User: I'm looking at the surface of transmembrane protein 222 that a 71-residue, three-helix minibinder covers. These are the two chains.
Target: MMDDPSLIDSRTDKIDPRRLRYPHSLVWTPIPLLSWLFPFIGHMGIGRTDGVIRDFAGPYYVSEDNMAFGRPTRYLQLDLSRVPGPNPRGNYDRAVEQASDEYKNRMHNLFCDNCHNHVAMALNTMNYNRKQSYNMINLTFWMFFRGKYVR
Starting binder: NKLLEEIKKLEKLAKERVKNKKLKKFFSFILKLMEKVLKEFDYSHNHKKKEFYKDIFKQILEFMYKIIKAQ

Structure prediction before any mutation:
């Protein structure tokens, strides 16, 4: 009964790892080899307000509900009150979609234009916390030092 | 597997070109780990995930090649 999507409560902000639903959250999972050598390096995605994850998962490919390298092991649920404007949920989801549409047209570059840059573009587009300064480096360390563990 | 062949070629090149012993050992360690991960990856992942991981490895190899060539 709780698993029927048509019966889901209008409040969709609850993290549900079993259903892979991470509402308005940054998510992270290790990449074999890279995370073993450098624990702060991994794969990052962003959840819509309905909890469905989007991630830049290769050249010209932004996935939906199919996160690369496996299930999230860490997450940061964002505070929608920090999304400026009269419709924070709508603005959040529009920014995620705009970033996703852009990254569908981008080649993947491990060093300068990867999954972190897709997430950064979404946060910068929505002006999260009234900032436009998100980037690969600060997102990596934000998740490393502040990310909650899934479990 | 063409990527495995590239890894082995780079191992040989690193032994020939890299004079610093610590750096040579580091490259050898990384390349052998990539080889191991790639073999296990081929057994267990779908096509899209395999292609993304191969793209990441190719980018790492290109970067390592530039460093080794500059030696």
């Amino acid at each position: 009964m709780m698993d029927d999507p048509s019966l889901i409560d209008s409040r969709t902000d609850k993290i549900d790892p079993r259903r892979l639903r991470y509402p308005h959250s940054l998510v992270w999972t290790p990449i074999p080899l890279l995370s073993w050598l450098f624990p702060f390096i991994g794969h990052m995605g962003i959840g819509r307000t309905d909890g469905v994850i989007r991630d830049f998962a290769g050249p010209y490919y932004v996935s939906e509900d199919n996160m690369a390298f496996g299930r999230p092991t860490r997450y940061l649920q964002l505070d929608l009150s920090r999304v400026p404007g009269p419709n924070p949920r709508g603005n959040y989801d529009r920014a995620v979609e705009q970033a996703s549409d852009e990254y569908k047209n981008r080649m993947h570059n491990l060093f300068c234009d990867n999954c972190h840059n897709h997430v950064a573009m979404a946060l910068n587009t929505m002006n999260y916390n009234r900032k436009q300064s998100y980037n690969m480096i600060n997102l990596t360390f934000w998740m490393f030092f502040r990310g909650k563990y899934v479990r | 597997n063409k990527l495995l062949e590239e890894i082995k070629k780079l191992e040989k090149l690193a032994k020939e070109r890299v004079k610093n012993k610590k750096l040579k050992k580091f490259f050898s360690f990384i390349l052998k780990l990539m080889e191991k991960v790639l073999k296990e990856f081929d057994y267990s992942h779908n096509h899209k995930k395999k292609e993304f991981y191969k793209d990441i490895f190719k980018q790492i190899l290109e970067f390592m090649y530039k460093i080794i060539k500059a030696q």
What does that surface look like, and how does the binder sit on it?

Advisor: It is largely greasy. The target offers a run from I31 to L37, a strand patch around H43, A57, G58 and Y61, and two loops, N66 to F69 and M107 to F111. The binder's helix 2 lies along target L33, W36 and L37 through its own I30, L33, M34 and V37. Helix 3 does most of the rest: F52 reaches H43, A57, G58, A68, F69 and H108, Y53 and I56 meet F69, and Q59 hydrogen-bonds around H108 and L110. All of this, structures and binding outcomes alike, comes from a structure prediction model, not from an experiment.

User: Take K48H+D55H, both on helix 3. Is it true that this pair leaves binding to the target unaffected?

Advisor: No, predicted binding rises, and this design becomes the template. K48 packs on target Y61; H48 keeps that and adds a hydrogen bond to the backbone of A57. D55 only packs on P59, whereas H55 also packs on H108 and hydrogen-bonds to it, replacing bonds that Q59 made there. A likely reason is that a neutral aromatic ring suits H108 better than an acid does, though the two substitutions are not separated.

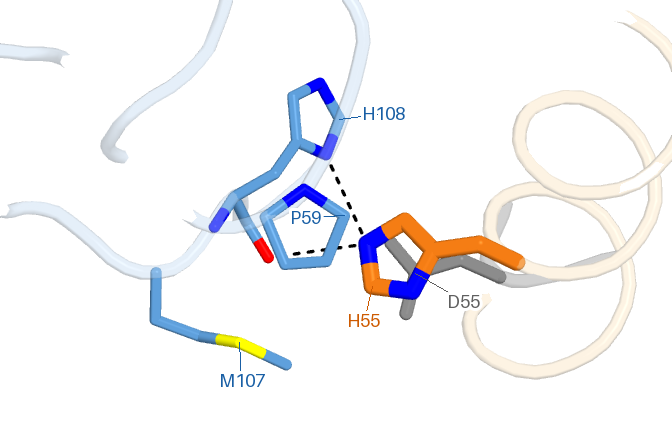
Close-up of D55H near target P59, M107 and H108, with the old side chain gray, the new one orange and the target's residues blue. Each close-up shows one of several predicted models, with close polar atoms joined by dashes; the description keeps to bonds found in a majority of the models.

User: Does F52K+F57M damage the interface between binder and target?

Advisor: Yes, predicted binding suffers badly, and the template stays. F52 fills the patch between H43, A57, G58, F69 and H108, while F57 packs on target L33. With K52 and M57, the model finds no reliable placement for either side chain. Putting a charged lysine among greasy and aromatic residues probably costs the most, but the pair is tested together.

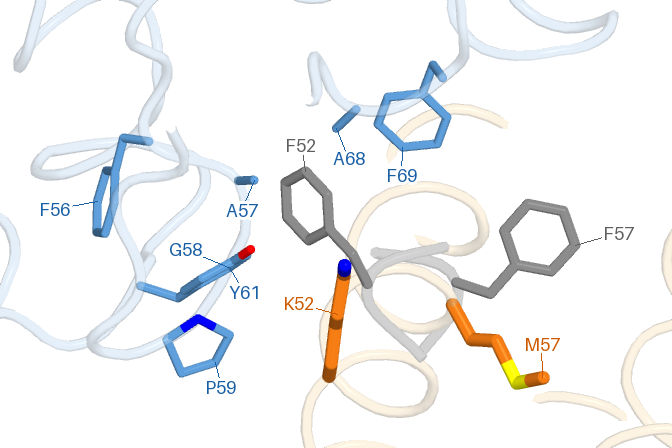
Close-up of F52K and F57M near target F56, A57, G58, P59, Y61, A68 and F69.

User: Is I30M+F63K something I'd regret ordering, binding-wise?

Advisor: Not really; predicted binding is about unchanged, so the template isn't replaced. M30 packs on target L37 as I30 does, and K63 still packs on F111 as F63 does. Both positions probably sit near the rim, where a long, flexible side chain can keep the contact.

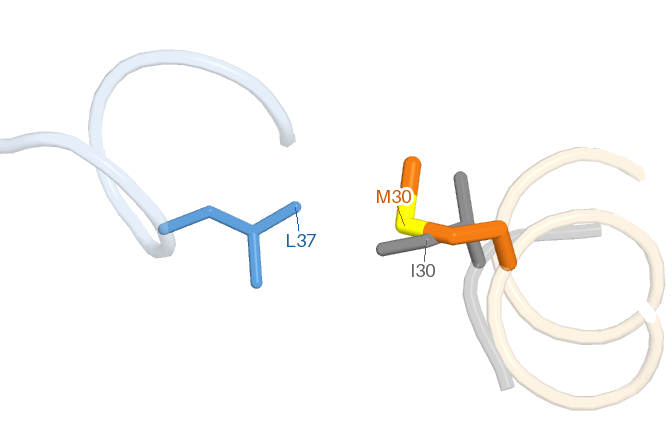
Close-up of I30M near target L37.

User: Is binding lost with I30M+F52H?

Advisor: Yes, the predicted decline is large, and the template stands. Neither M30 nor H52 settles into a trustworthy position, so F52's broad packing disappears from the model. I30M is tolerated in the previous design, so suspicion falls on F52H: histidine is aromatic, but smaller and more polar than phenylalanine.

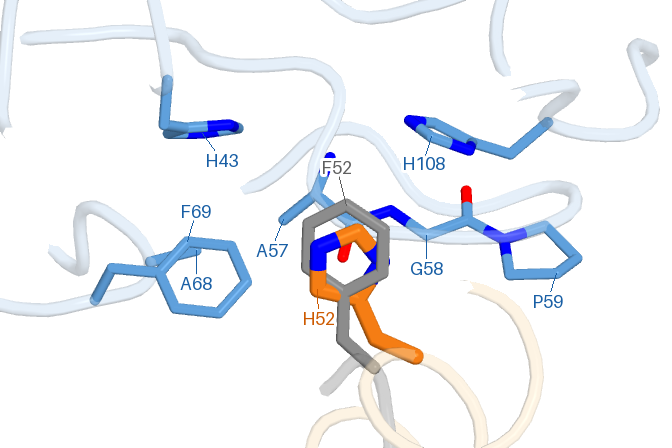
Close-up of F52H near target H43, A57, G58, P59, A68, F69 and H108.

User: Could N46Y+I56L boost the avidity of the binder for the target?

Advisor: No, predicted binding goes down, so the template is kept. L56 holds I56's packing on F69 and L110 and even adds I31. The loop is where contacts go: N46 lies at the edge of target N66, Y46 touches nothing steadily, and neighbouring K49 loses its hydrogen bonds to N66 and the backbone of M67. The bulk of tyrosine may disturb that loop.

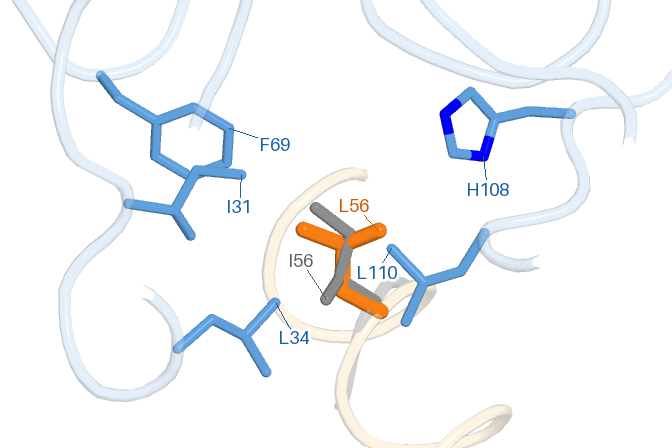
Close-up of I56L near target I31, L34, F69, H108 and L110.

User: Describe how the F52W+I60V design binds compared with the template.

Advisor: It is predicted to bind far more weakly, and the template remains. F52's patch and I60's packing on L34 and L110 both lose any dependable modelled contact. Tryptophan is probably too large for the space phenylalanine fills, although I60V isn't tested separately here.

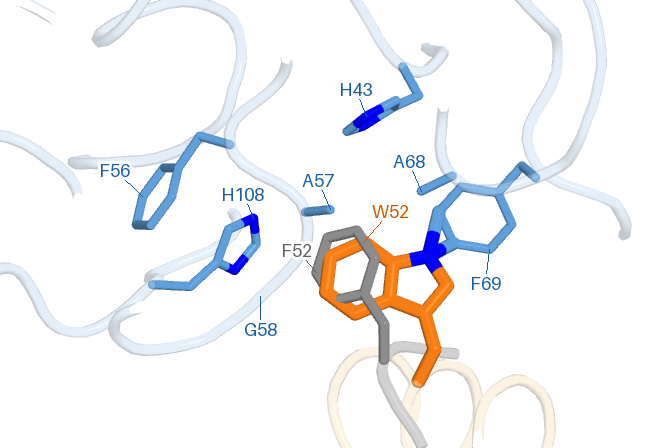
Close-up of F52W near target H43, F56, A57, G58, A68, F69 and H108.

User: Is it true that Y53E+I60T leaves binding unaffected?

Advisor: No, predicted binding drops sharply, and the template carries on. Y53 packs on I31, P32 and F69 and hydrogen-bonds to the backbone of P32; I60 packs on L34 and L110. The model can place neither E53 nor T60 with confidence. An acid facing greasy residues is a plausible culprit, with the more polar threonine perhaps adding to it.

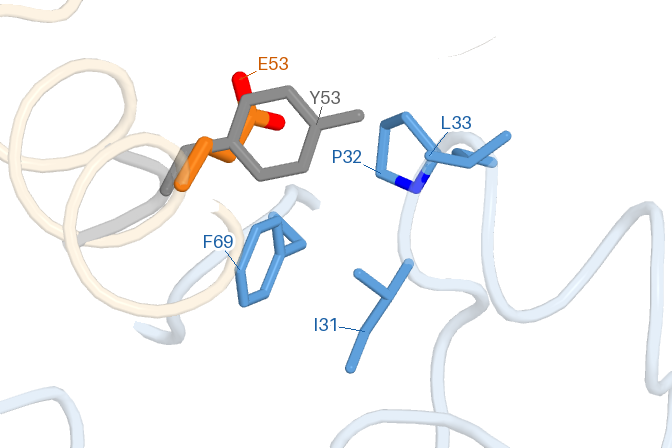
Close-up of Y53E near target I31, P32, L33 and F69.

User: Does R17K+N46D damage the interface?

Advisor: No, predicted binding roughly holds, without a gain that would change the template. Position 17, on helix 1, has no steady target contact with either side chain. In the loop, D46 forms a hydrogen bond to N66 that N46 lacks. That one polar bond, probably near solvent, seems to add little by itself.

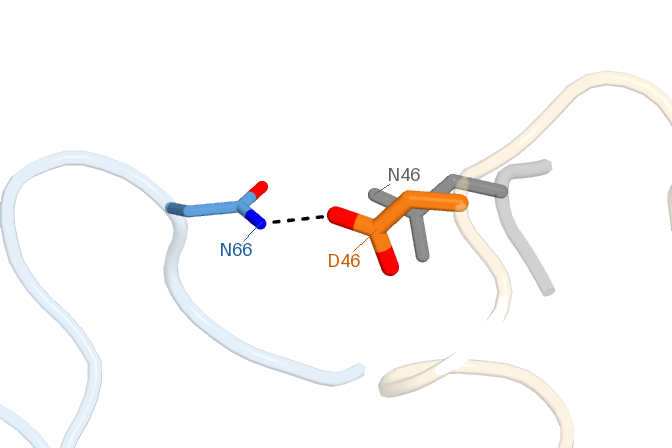
Close-up of N46D near target N66.

User: Is Y53R+Q59L something I'd regret ordering?

Advisor: Probably; predicted binding gets worse, and the template stays. R53 keeps only F69, giving up I31, P32 and the hydrogen bond to P32's backbone. L59 still packs on N109 and L110 but can't make Q59's hydrogen bond to L110's backbone. Lost polar bonds at both positions fit the result, but can't be weighed apart.

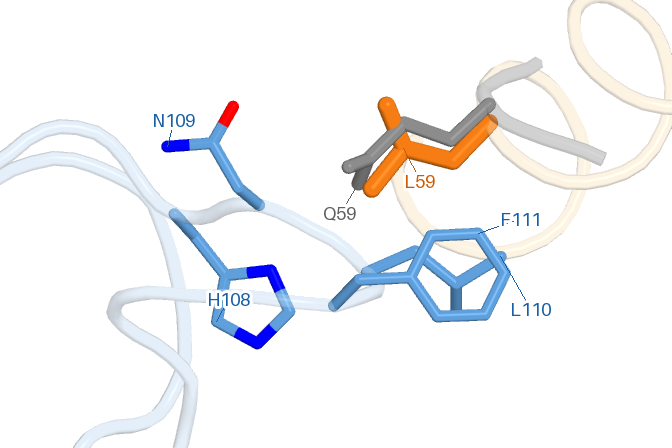
Close-up of Q59L near target H108, N109, L110 and F111.

User: Is binding lost with N46D+F57Y?

Advisor: No, it's gained, and the predicted gain is large; this design is the new template. D46 again hydrogen-bonds to N66. Y57 keeps F57's packing on target L33 and adds a hydrogen bond to the backbone of P32, while Y53 shifts its own bond from P32's backbone to F69's. Since N46D changes little alongside R17K, much of the gain plausibly comes from F57Y, whose hydroxyl adds a polar bond without giving up the ring.

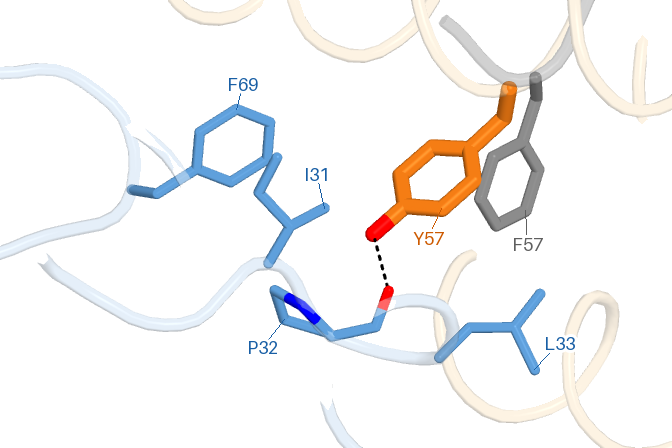
Close-up of F57Y near target I31, P32, L33 and F69.

User: Could F52N+Y57W boost the binder's avidity?

Advisor: No, predicted binding falls by a wide margin, so the template holds. Both new side chains lack a credible pose, which removes F52's patch and Y57's bond to P32's backbone. Asparagine is small and polar where F52 is large and greasy, a likely cause; the share due to Y57W is unknown.

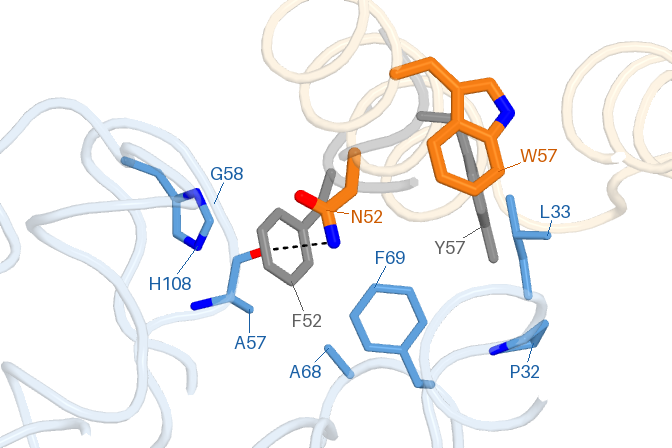
Close-up of F52N and Y57W near target P32, L33, A57, G58, A68, F69 and H108.

User: Describe how the S44Q+I60V design binds compared with the template.

Advisor: It is predicted to bind more tightly, and it takes over as template. The contacts don't explain why. Position 44, in the loop, touches the target steadily with neither side chain, and V60 keeps I60's packing on L34 but gives up L110. At most, they show that the shorter valine is acceptable here.

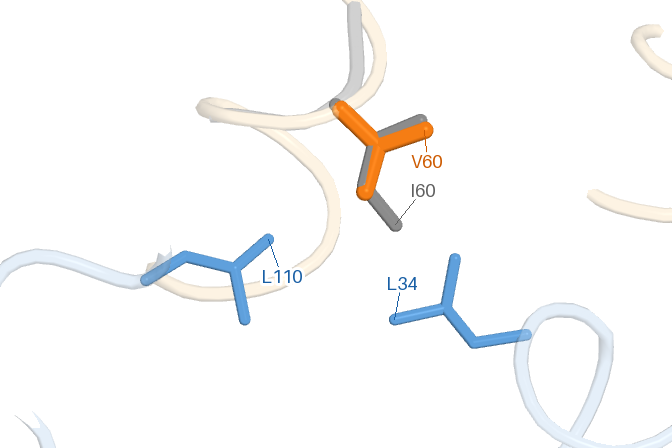
Close-up of I60V near target L34 and L110.

User: Is it true that Y53L+F63L leaves binding unaffected?

Advisor: Yes, essentially unaffected by the prediction, so the template stays. L53 loses Y53's hydrogen bond to F69's backbone but packs on P32 as well as F69, and L63 still packs on F111. Greasy packing may make up for the missing bond.

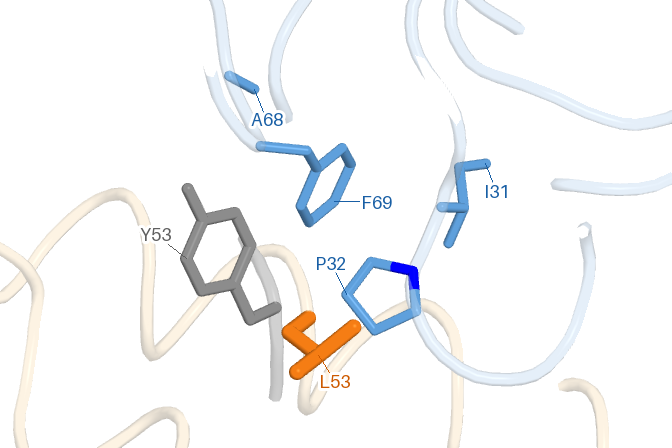
Close-up of Y53L near target I31, P32, A68 and F69.

User: Does I56M+Y57M damage the interface?

Advisor: Yes, predicted binding suffers, and the template is retained. M56 reaches more of the target than I56 does, adding I31, H108 and L110 to F69. M57, however, swaps L33 for L34 and cannot hydrogen-bond to P32's backbone as Y57 does. D46 also loses N66. The missing tyrosine bond is a reasonable explanation, not an isolated one.

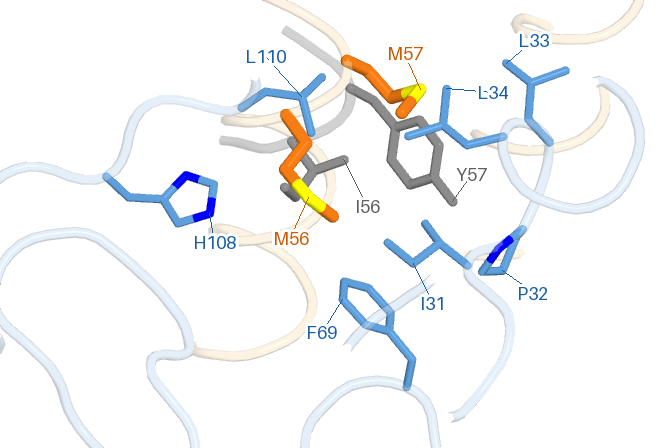
Close-up of I56M and Y57M near target I31, P32, L33, L34, F69, H108 and L110.

User: Is L10R+Q71E something I'd regret ordering?

Advisor: Probably; binding is predicted to get worse, and the template stays. Neither position, one on helix 1 and the other at the chain's end, touches the target before or after, so the contacts offer no explanation.

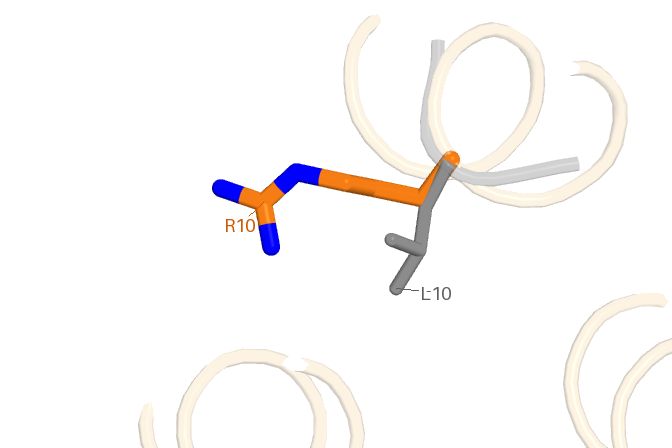
Close-up of L10R, with no target residue near enough to be drawn.

User: Is binding lost with N1D+I30V?

Advisor: Yes, predicted binding declines, and the template is unchanged. Residue 1 makes no steady contact either way. I30 packs on target L33 and L37, while V30 keeps only L37, and F41 loses F69. Valine's shorter side chain probably reaches less well.

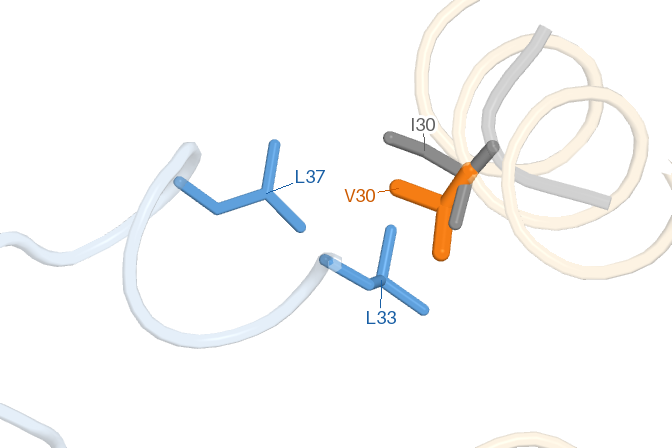
Close-up of I30V near target L33 and L37.

User: Could Y53W+Q59M boost avidity?

Advisor: No, predicted binding drops severely, and the template stands. W53 packs on P32 and F69, and M59 covers N109, L110 and F111, so there is no shortage of packing. What goes is Y53's hydrogen bond to F69's backbone and Q59's to L110's. Methionine's inability to replace the latter may matter, as may tryptophan's bulk.

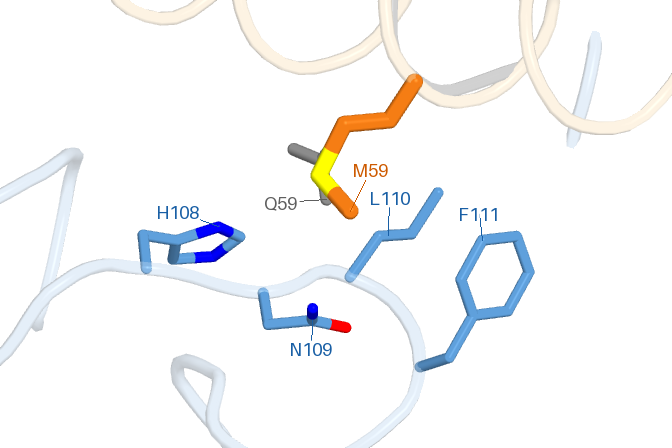
Close-up of Q59M near target H108, N109, L110 and F111.

User: Describe how the D46E+I56H design binds compared with the template.

Advisor: It is predicted to bind far more weakly, so the template remains. E46 loses D46's hydrogen bond to N66, and H56 still packs on F69 as I56 does. A polar ring in a greasy spot is a likely problem, though the pair leaves the blame shared.

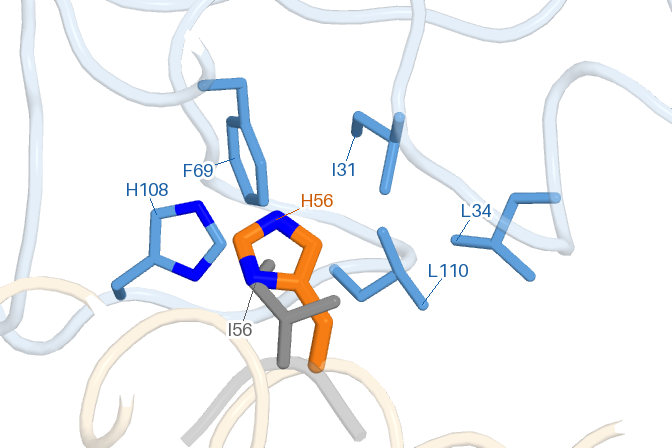
Close-up of I56H near target I31, L34, F69, H108 and L110.

User: Is it true that F52Y+I56F leaves binding unaffected?

Advisor: Yes, about unaffected by the prediction, and the template is kept. Y52 holds most of F52's patch, losing H43 but gaining a hydrogen bond to H108. F56 spreads from F69 to I31, L34, H108 and L110. Tyrosine probably works because it keeps phenylalanine's ring and nearly its size.

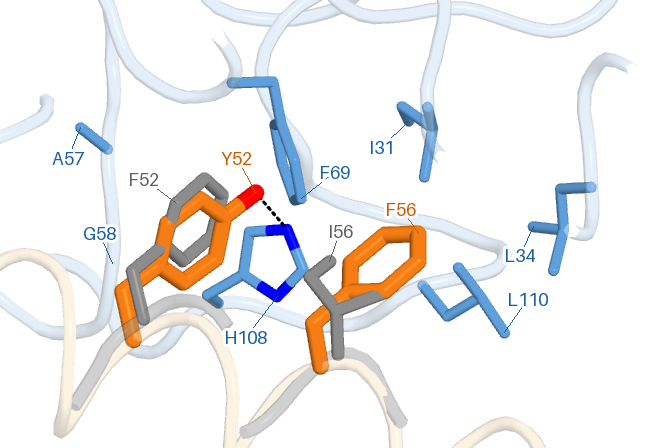
Close-up of F52Y and I56F near target I31, L34, A57, G58, F69, H108 and L110.

User: Which design comes out best overall?

Advisor: The one carrying K48H+D55H+N46D+F57Y+S44Q+I60V, predicted to bind far better than the starting binder.
Best binder: NKLLEEIKKLEKLAKERVKNKKLKKFFSFILKLMEKVLKEFDYQHDHHKKEFYKHIYKQVLEFMYKIIKAQ

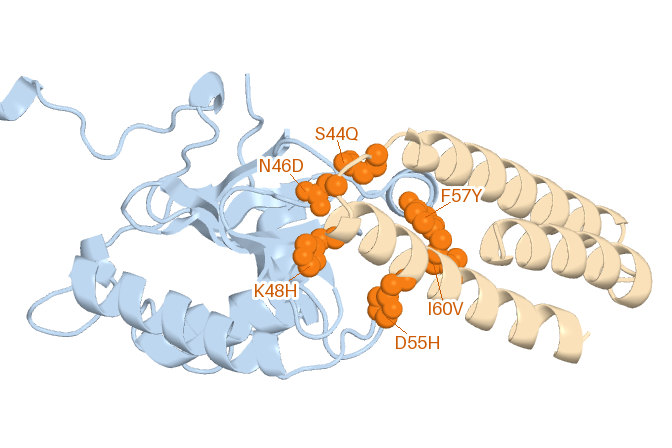
The whole complex, target pale blue and binder pale orange, with the side chains that differ from the start as orange spheres.

User: So what does this target want from a binder?

Advisor: The predictions favor a greasy, aromatic helix 3 with a few well-placed polar groups. Position 52 carries the centre: keep phenylalanine, with tyrosine a possible alternative, and avoid lysine, asparagine, histidine or tryptophan, each of which appears in a much weaker predicted design. Position 57 favors tyrosine, which packs on target L33 and bonds to P32's backbone; methionine and tryptophan appear only in designs predicted to be weaker.

At 53, tyrosine or leucine looks suitable, while glutamate, arginine and tryptophan come with losses. Position 59 seems to want glutamine for its bond to L110's backbone, since leucine and methionine both accompany declines, always alongside a change at 53. Position 56 suits a greasy side chain, isoleucine or perhaps phenylalanine, rather than histidine. Histidines at 48 and 55 look helpful as a pair near Y61 and H108.

Around the rim, position 30 accepts isoleucine or methionine but perhaps not valine, 63 is forgiving, and 46 does well with aspartate facing N66. Valine at 60 belongs to the best design, for reasons the contacts leave open. Nor is a position away from the target automatically free to change, as L10R+Q71E suggests.